Q: A glutamate sits on a helix of uroporphyrin-III C-methyltransferase, about a turn from a threonine and a histidine. What does a nanobody need to suit this surface?

The target is: MSMITIKRVYSDPEDADGFRVLVDRIWPRGMSKENAKLDLWMKDVAPSNELRKWFSHDPDKWDEFKTRYLKELEDKKELITHLKSLEYTNKTLTLIYSARDEKHNNAVVLRELLNKTLGD

The starting nanobody is: DVQLVESGGGLVQAGGSLRLSCAASGFIFKYSYEYWGRQAPGKGREWVSGITVKKGDAYYADSVKGRFTISRDNAKNTLYLQMNNLKPEDTALYYCARSVLGLIRSHYWGQGTQVTVSS

Predicted structure:
Amino acid sequence: MSMITIKRVYSDPEDADGFRVLVDRIWPRGMSKENAKLDLWMKDVAPSNELRKWFSHDPDKWDEFKTRYLKELEDKKELITHLKSLEYTNKTLTLIYSARDEKHNNAVVLRELLNKTLGD
Amino acid sequence: DVQLVESGGGLVQAGGSLRLSCAASGFIFKYSYEYWGRQAPGKGREWVSGITVKKGDAYYADSVKGRFTISRDNAKNTLYLQMNNLKPEDTALYYCARSVLGLIRSHYWGQGTQVTVSS
């Protein structure tokens, strides 16, 4: 059985993380490539710059952010399929993000979408 | 149904090159993502490279970046992996897979082709 998890980029990498993919558009501040231990940076799956700037991690905008981000993802089905294939192949896929708010960020939305998407 | 057939594997010396092919037969199917994985003896499966079918965006594992190139011939419905500067650690059974989002069975893969890299 495979699984999708999320983890903040500033938390320590663990072997249990499996395949680690960064889903932010902007590289995490203060983080070296060596220390991040990422297997892939999929910046094109991240929210648009316009949506990211509008949201600014404001919890009051969370419901609208989820709606707008899910709509953007409708045009990125090939990238969603890519992520599901990584989960299937590696058993564990960890979506990596930099936001301080662990409950209101793009990785949360992506995980919910991927968990609803049928894989093999 | 759909059959995926890999070819192009073999024995090659370190530093050498191989080109893998993956042909599909059976009904025509619009895939959204196609990829290569590999499995060395006694190890788990490892994703190697993938390509989005519509946009043609290619992605690579760090271990192969700069050495491997994935490509697709849409007319022949064939996926390729050009492997250059091969290393002994590239030795594995290489398999192709094709994915379609939203189907009950969303992954199709072949039986694989063996690549063996000697020192």

A: Every structure and binding outcome here is computed, and none is measured. Each design is compared with the baseline, the best so far, beginning with the starting nanobody.

Q: The start has no reliable pose, so its Thr52 in CDR2 and Ser99 in CDR3 have no assignable contacts. Do Thr52Tyr and Ser99Thr impair predicted binding?

A: Yes, it is impaired. The pose stays uncertain, leaving no contacts to explain why.

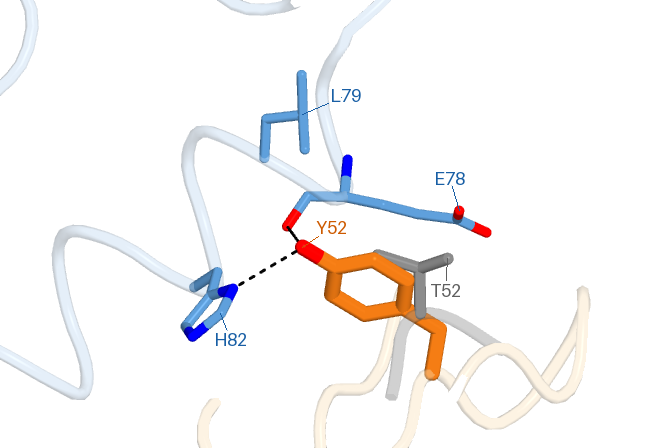
Thr52Tyr near target Glu78, Leu79 and His82, with the old side chain gray, the new one orange and target residues blue. Each close-up shows one of several predicted models, with close polar atoms joined by dashes; the text goes by what most predictions agree on, which may be fewer bonds.

Q: Still without a pose, what is your estimate for Asp57Leu in CDR2 with Ile104Thr in CDR3?

A: Binding strengthens, by this estimate, and both mutations enter the baseline. A pose emerges, with Leu57 grazing target Asp44 and Leu79, and Thr104 grazing target Leu118 and Gly119. Removing a negative charge near Asp44 may help.

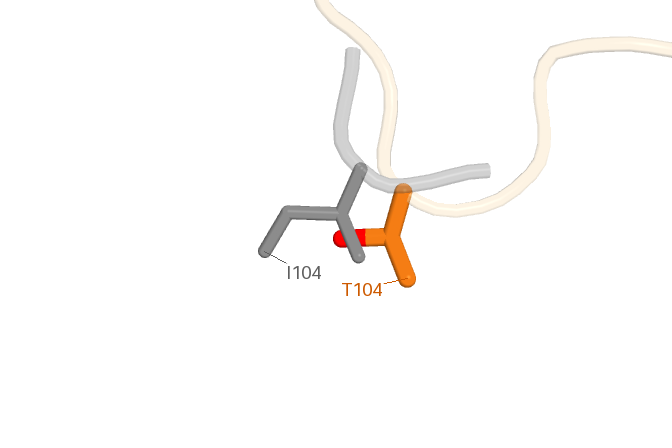
Ile104Thr, with no target residue near enough to draw.

Q: Ser32 in CDR1 brushes target Glu78, and Arg105 in CDR3 brushes target Asp120. Is Ser32Asp with Arg105Pro predicted to bind more tightly?

A: No, more weakly, and the pose becomes uncertain. Aspartate may repel Glu78, and proline may distort CDR3.

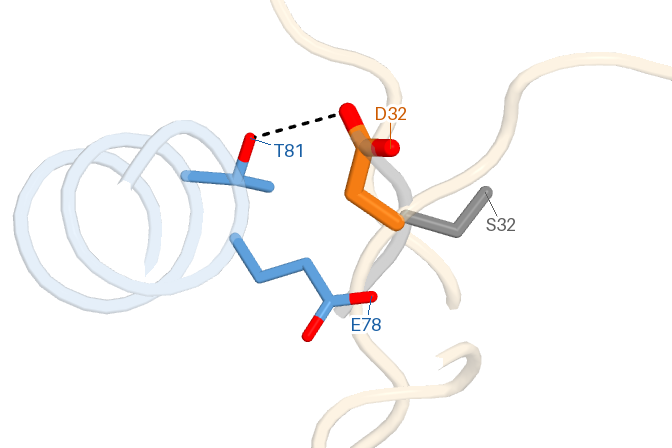
Ser32Asp near target Glu78 and Thr81.

Q: Thr52 hydrogen-bonds to target Glu78, while Ser106 in CDR3 touches target Gly119 and hydrogen-bonds to Asp120. Do Thr52Arg and Ser106His impair modelled binding?

A: Yes, it suffers, and no dependable pose remains. Both small hydroxyl residues may occupy spaces too tight for their replacements.

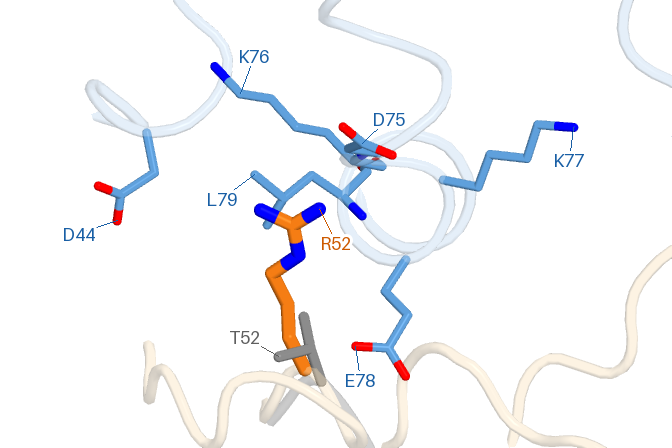
Thr52Arg overlaid on the baseline pose, near target Asp44, Asp75 and Glu78.

Q: The backbone of Val53 in CDR2 hydrogen-bonds to target Glu78, and Leu101 in CDR3 rests against target Lys77, Ile80, Thr81 and Thr117. Would you expect Val53Tyr with Leu101Tyr to strengthen, weaken or preserve binding?

A: Roughly preserve it, by this estimate, so the baseline stays. The pose shifts, neither tyrosine makes a lasting contact, and binder Thr52 and Lys55 lose hydrogen bonds to Glu78. The contacts don't explain the even result.

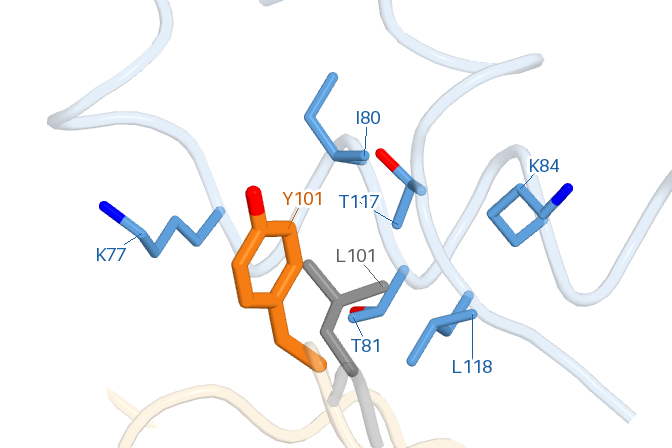
Leu101Tyr near target Lys77, Ile80, Thr81 and Thr117.

Q: With Leu101 on that same patch and Arg105 just reaching target Asp120, does Leu101His with Arg105Ile tighten predicted binding?

A: Yes, it does, and this becomes the baseline. His101 touches target Lys77. Ile105 lies against target Lys84 and Thr117 and makes backbone-to-backbone hydrogen bonds with Leu118 and Asp120. A branched side chain may favor an extended backbone that pairs with the target's tail.

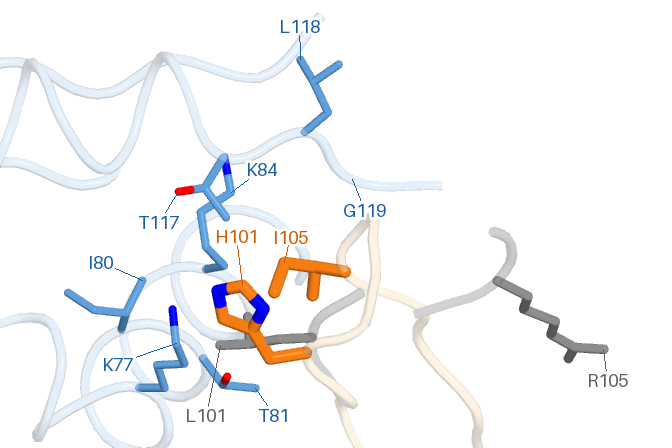
Arg105Ile and Leu101His near target Lys77, Lys84 and Thr117, with the old binder overlaid on the new pose.

Q: Tyr33 in CDR1 contacts target Thr81, His82 and Ser85, hydrogen-bonding to the histidine, and Val100 in CDR3 skims Thr81. Do Tyr33Val and Val100Thr impair computed binding?

A: No, they improve it, and both carry forward. Val33 still contacts Thr81 and His82, Thr100 still skims Thr81, and binder His101 gains a hydrogen bond to Thr81. The smaller valine may let the loops settle against the helix.

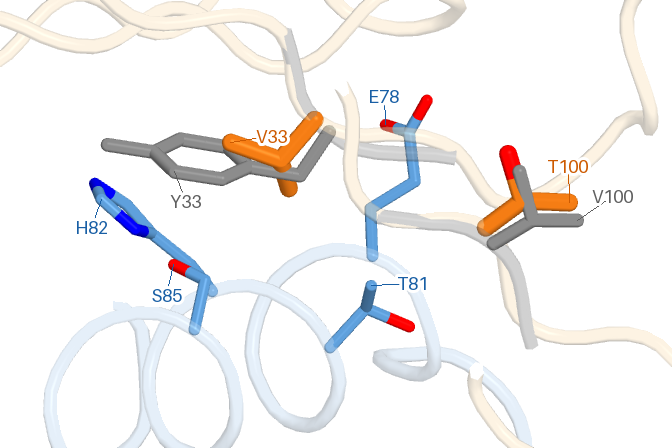
Tyr33Val and Val100Thr near target Thr81, His82 and Ser85.

Q: Leu57 grazes target Asp44 and Leu79, and Ser99 grazes target Thr81 and Ser85. What is your estimate for Leu57Asp with Ser99Gly?

A: Binding weakens greatly, by this estimate. Asp57 puts a like charge beside Asp44, and binder His101 loses its bond to Thr81, despite new contacts elsewhere. Repulsion is a plausible cause, though glycine may also loosen CDR3.

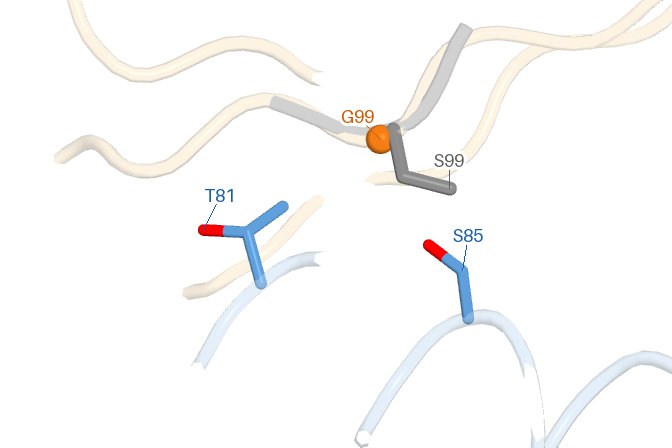
Ser99Gly near target Thr81 and Ser85.

Q: Lys54 in CDR2 makes a backbone hydrogen bond to target Glu78, and His101 bonds to target Thr81. Is Lys54Asn with His101Leu expected to bind more tightly?

A: Yes, tighter binding is predicted, making this the baseline. Asn54 keeps the backbone bond and adds packing and a side-chain hydrogen bond to Glu78. Leu101 makes only light contact, while binder Tyr31 and Thr104 gain hydrogen bonds to target Thr81 and Asp120, respectively. The short amide may suit Glu78, though its effect isn't isolated.

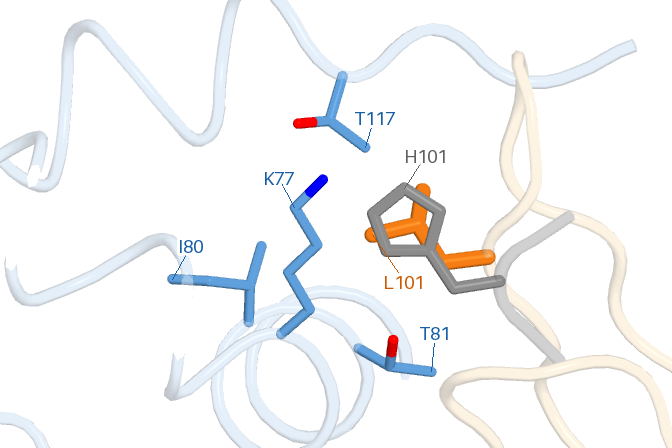
His101Leu near target Lys77, Thr81 and Thr117.

Q: Tyr35 in CDR1 leans on target Ser85, and Leu57 still grazes target Asp44 and Leu79. Do Tyr35Asp and Leu57Ile impair predicted binding?

A: Yes, severely, and no clear pose survives. Aspartate may place an unpaired charge where the ring covered the helix, although isoleucine could contribute.

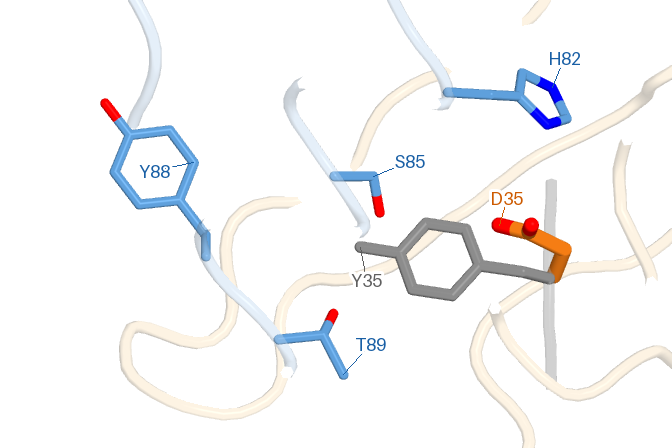
Tyr35Asp near target His82, Ser85, Tyr88 and Thr89.

Q: Val33 sits against target Thr81 and His82, and Thr52 against target Glu78. How would you estimate Val33Leu with Thr52Ile?

A: Predicted binding is far weaker, with no trustworthy pose. Both larger side chains may crowd the helix, and isoleucine also removes a hydroxyl beside the glutamate.

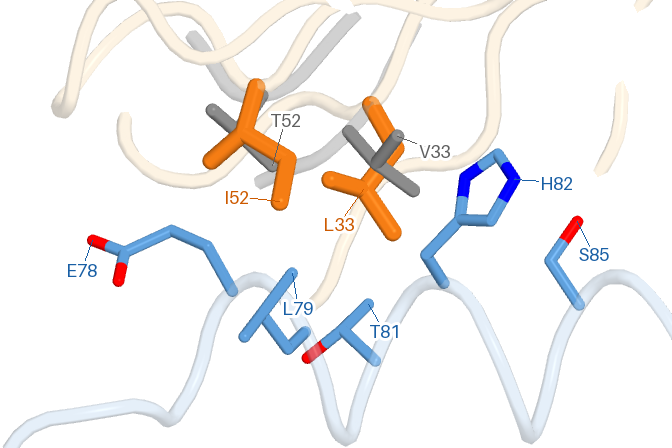
Val33Leu and Thr52Ile near target Glu78, Thr81 and His82.

Q: Lys55 in CDR2 hydrogen-bonds to target Asp75 and Glu78, and His107 in CDR3 meets target Tyr88. Does Lys55Tyr with His107Met tighten modelled binding?

A: No, it is much weaker. Tyr55 adds contacts with target Lys76 and Lys77, and Met107 with target Ser85, but binder Ile105 leaves target Thr81 and binder Ser106 loses its bond to target Asp120. Those losses, or removing a positive charge near acidic residues, may outweigh the gains.

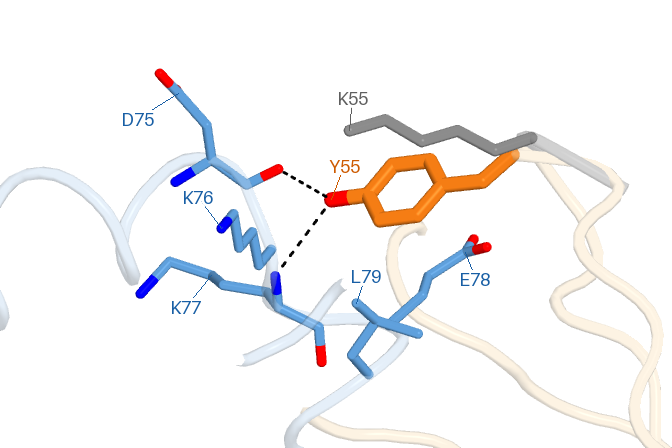
Lys55Tyr near target Asp75, Lys76, Lys77 and Glu78.

Q: Ser99 lightly touches target Thr81 and Ser85, while Thr104 contacts target Leu118 and hydrogen-bonds to Asp120. Do Ser99Leu and Thr104Val impair computed binding?

A: Yes, greatly. Leu99 presses against target Thr81, Lys84, Ser85 and Tyr88, but Val104 has no stable contact and binder Val53 loses its bond to target Glu78. Leucine may displace the binder, and valine lacks the hydroxyl for Asp120.

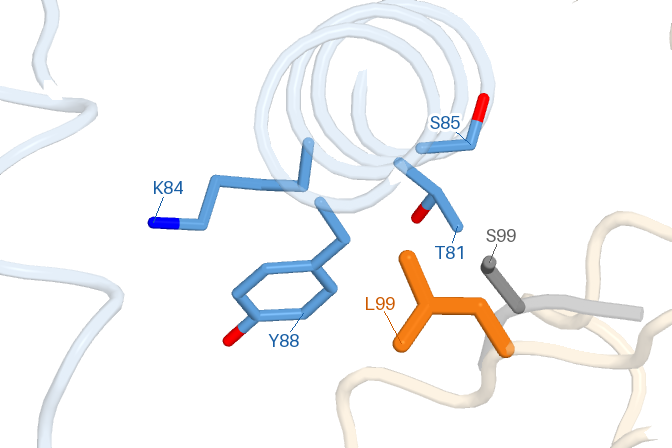
Ser99Leu near target Thr81, Lys84, Ser85 and Tyr88.

Q: With Val33 against target Thr81 and His82 and Thr52 against target Glu78, what do you expect from Val33Leu with Thr52Ser?

A: Much weaker binding, by this estimate, and an unresolved pose. Serine is smaller than threonine, so crowding at binder position 52 is unlikely here. Leu33 is a suspect, as is losing threonine's methyl group.

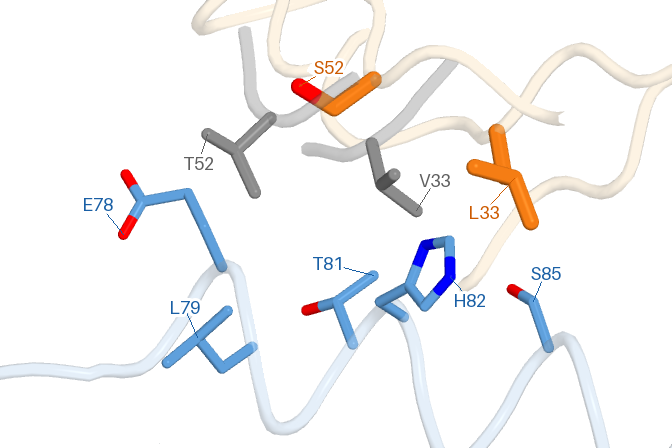
Val33Leu and Thr52Ser near target Glu78, Thr81 and His82.

Q: Val33 has those same contacts, and Tyr35 rests on target Ser85. Is Val33Leu with Tyr35Phe predicted to bind more tightly?

A: No, far more weakly, again without a reliable pose. Leu33 is the common thread, though never tried alone. The larger tyrosine allows a pose in earlier baselines, so shape may matter more than size. Losing Tyr35's hydroxyl could also hurt.

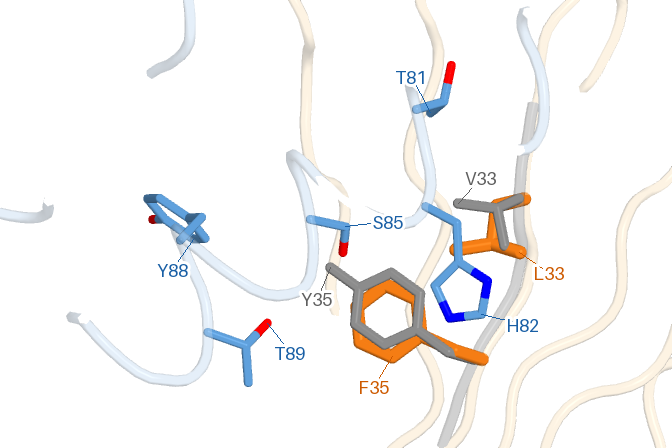
Val33Leu and Tyr35Phe near target Thr81, His82 and Ser85.

Q: Asn54 hydrogen-bonds to target Glu78, and Leu101 brushes target Lys77, Thr81 and Thr117. Do Asn54Asp and Leu101Phe impair predicted binding?

A: Yes, it is impaired. Phe101 contacts Lys77, and Asp54 keeps the backbone bond but trades the side-chain bond for a like charge beside Glu78, a likely penalty. Hydrogen bonds from binder Tyr59 to target Asp44 and binder Thr104 to target Asp120 also disappear.

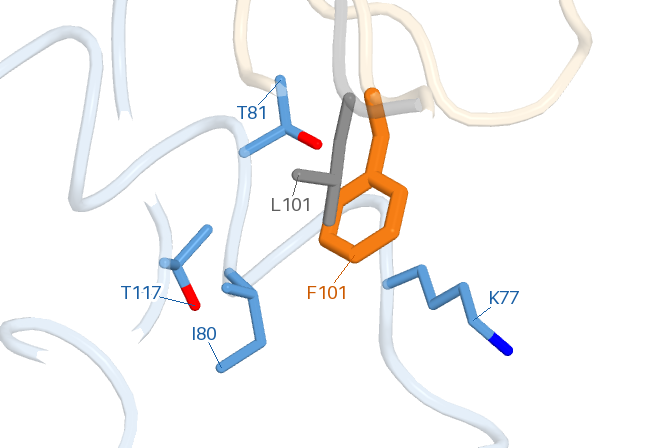
Leu101Phe near target Lys77, Ile80, Thr81 and Thr117.

Q: Which design ranks highest overall?

A: The one carrying Tyr33Val, Lys54Asn, Asp57Leu, Val100Thr, Ile104Thr and Arg105Ile, with leucine back at position 101. Its predicted binding is far better than the start's, and its interface is modelled with confidence.

Its sequence is: DVQLVESGGGLVQAGGSLRLSCAASGFIFKYSVEYWGRQAPGKGREWVSGITVNKGLAYYADSVKGRFTISRDNAKNTLYLQMNNLKPEDTALYYCARSTLGLTISHYWGQGTQVTVSS

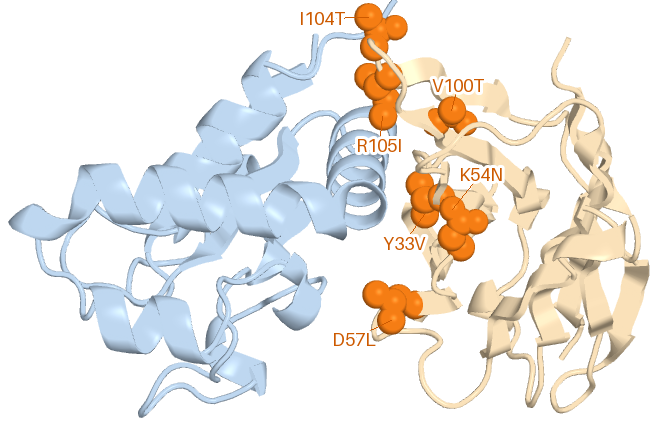
The whole complex, with the target pale blue, the binder pale orange and side chains that differ from the start as orange spheres.

Q: What does this target want from a binder?

A: The predictions favor a CDR2 that cups target Glu78, using the backbone of binder positions 53 to 55, a neutral amide at 54 and threonine at 52. Along the same helix, they favor compact Val33 against target Thr81 and His82, and aromatic Tyr35 against target Ser85. In CDR3, they favor branched Ile105 pairing with target Leu118, flanked by the hydroxyls of Thr104 and Ser106 for target Asp120.

Around these, binder Trp47 and Tyr59 cover target Leu40 and His82, binder His107 and Trp109 meet target Tyr88, and binder Asp62 forms a salt bridge with target Lys33.

The predictions disfavor aspartate at binder positions 32, 35, 54 and 57, leucine at 33, and extra packing that comes at the cost of hydrogen bonds to Glu78 or Asp120. Because the mutations come in pairs, each single-residue preference remains an inference.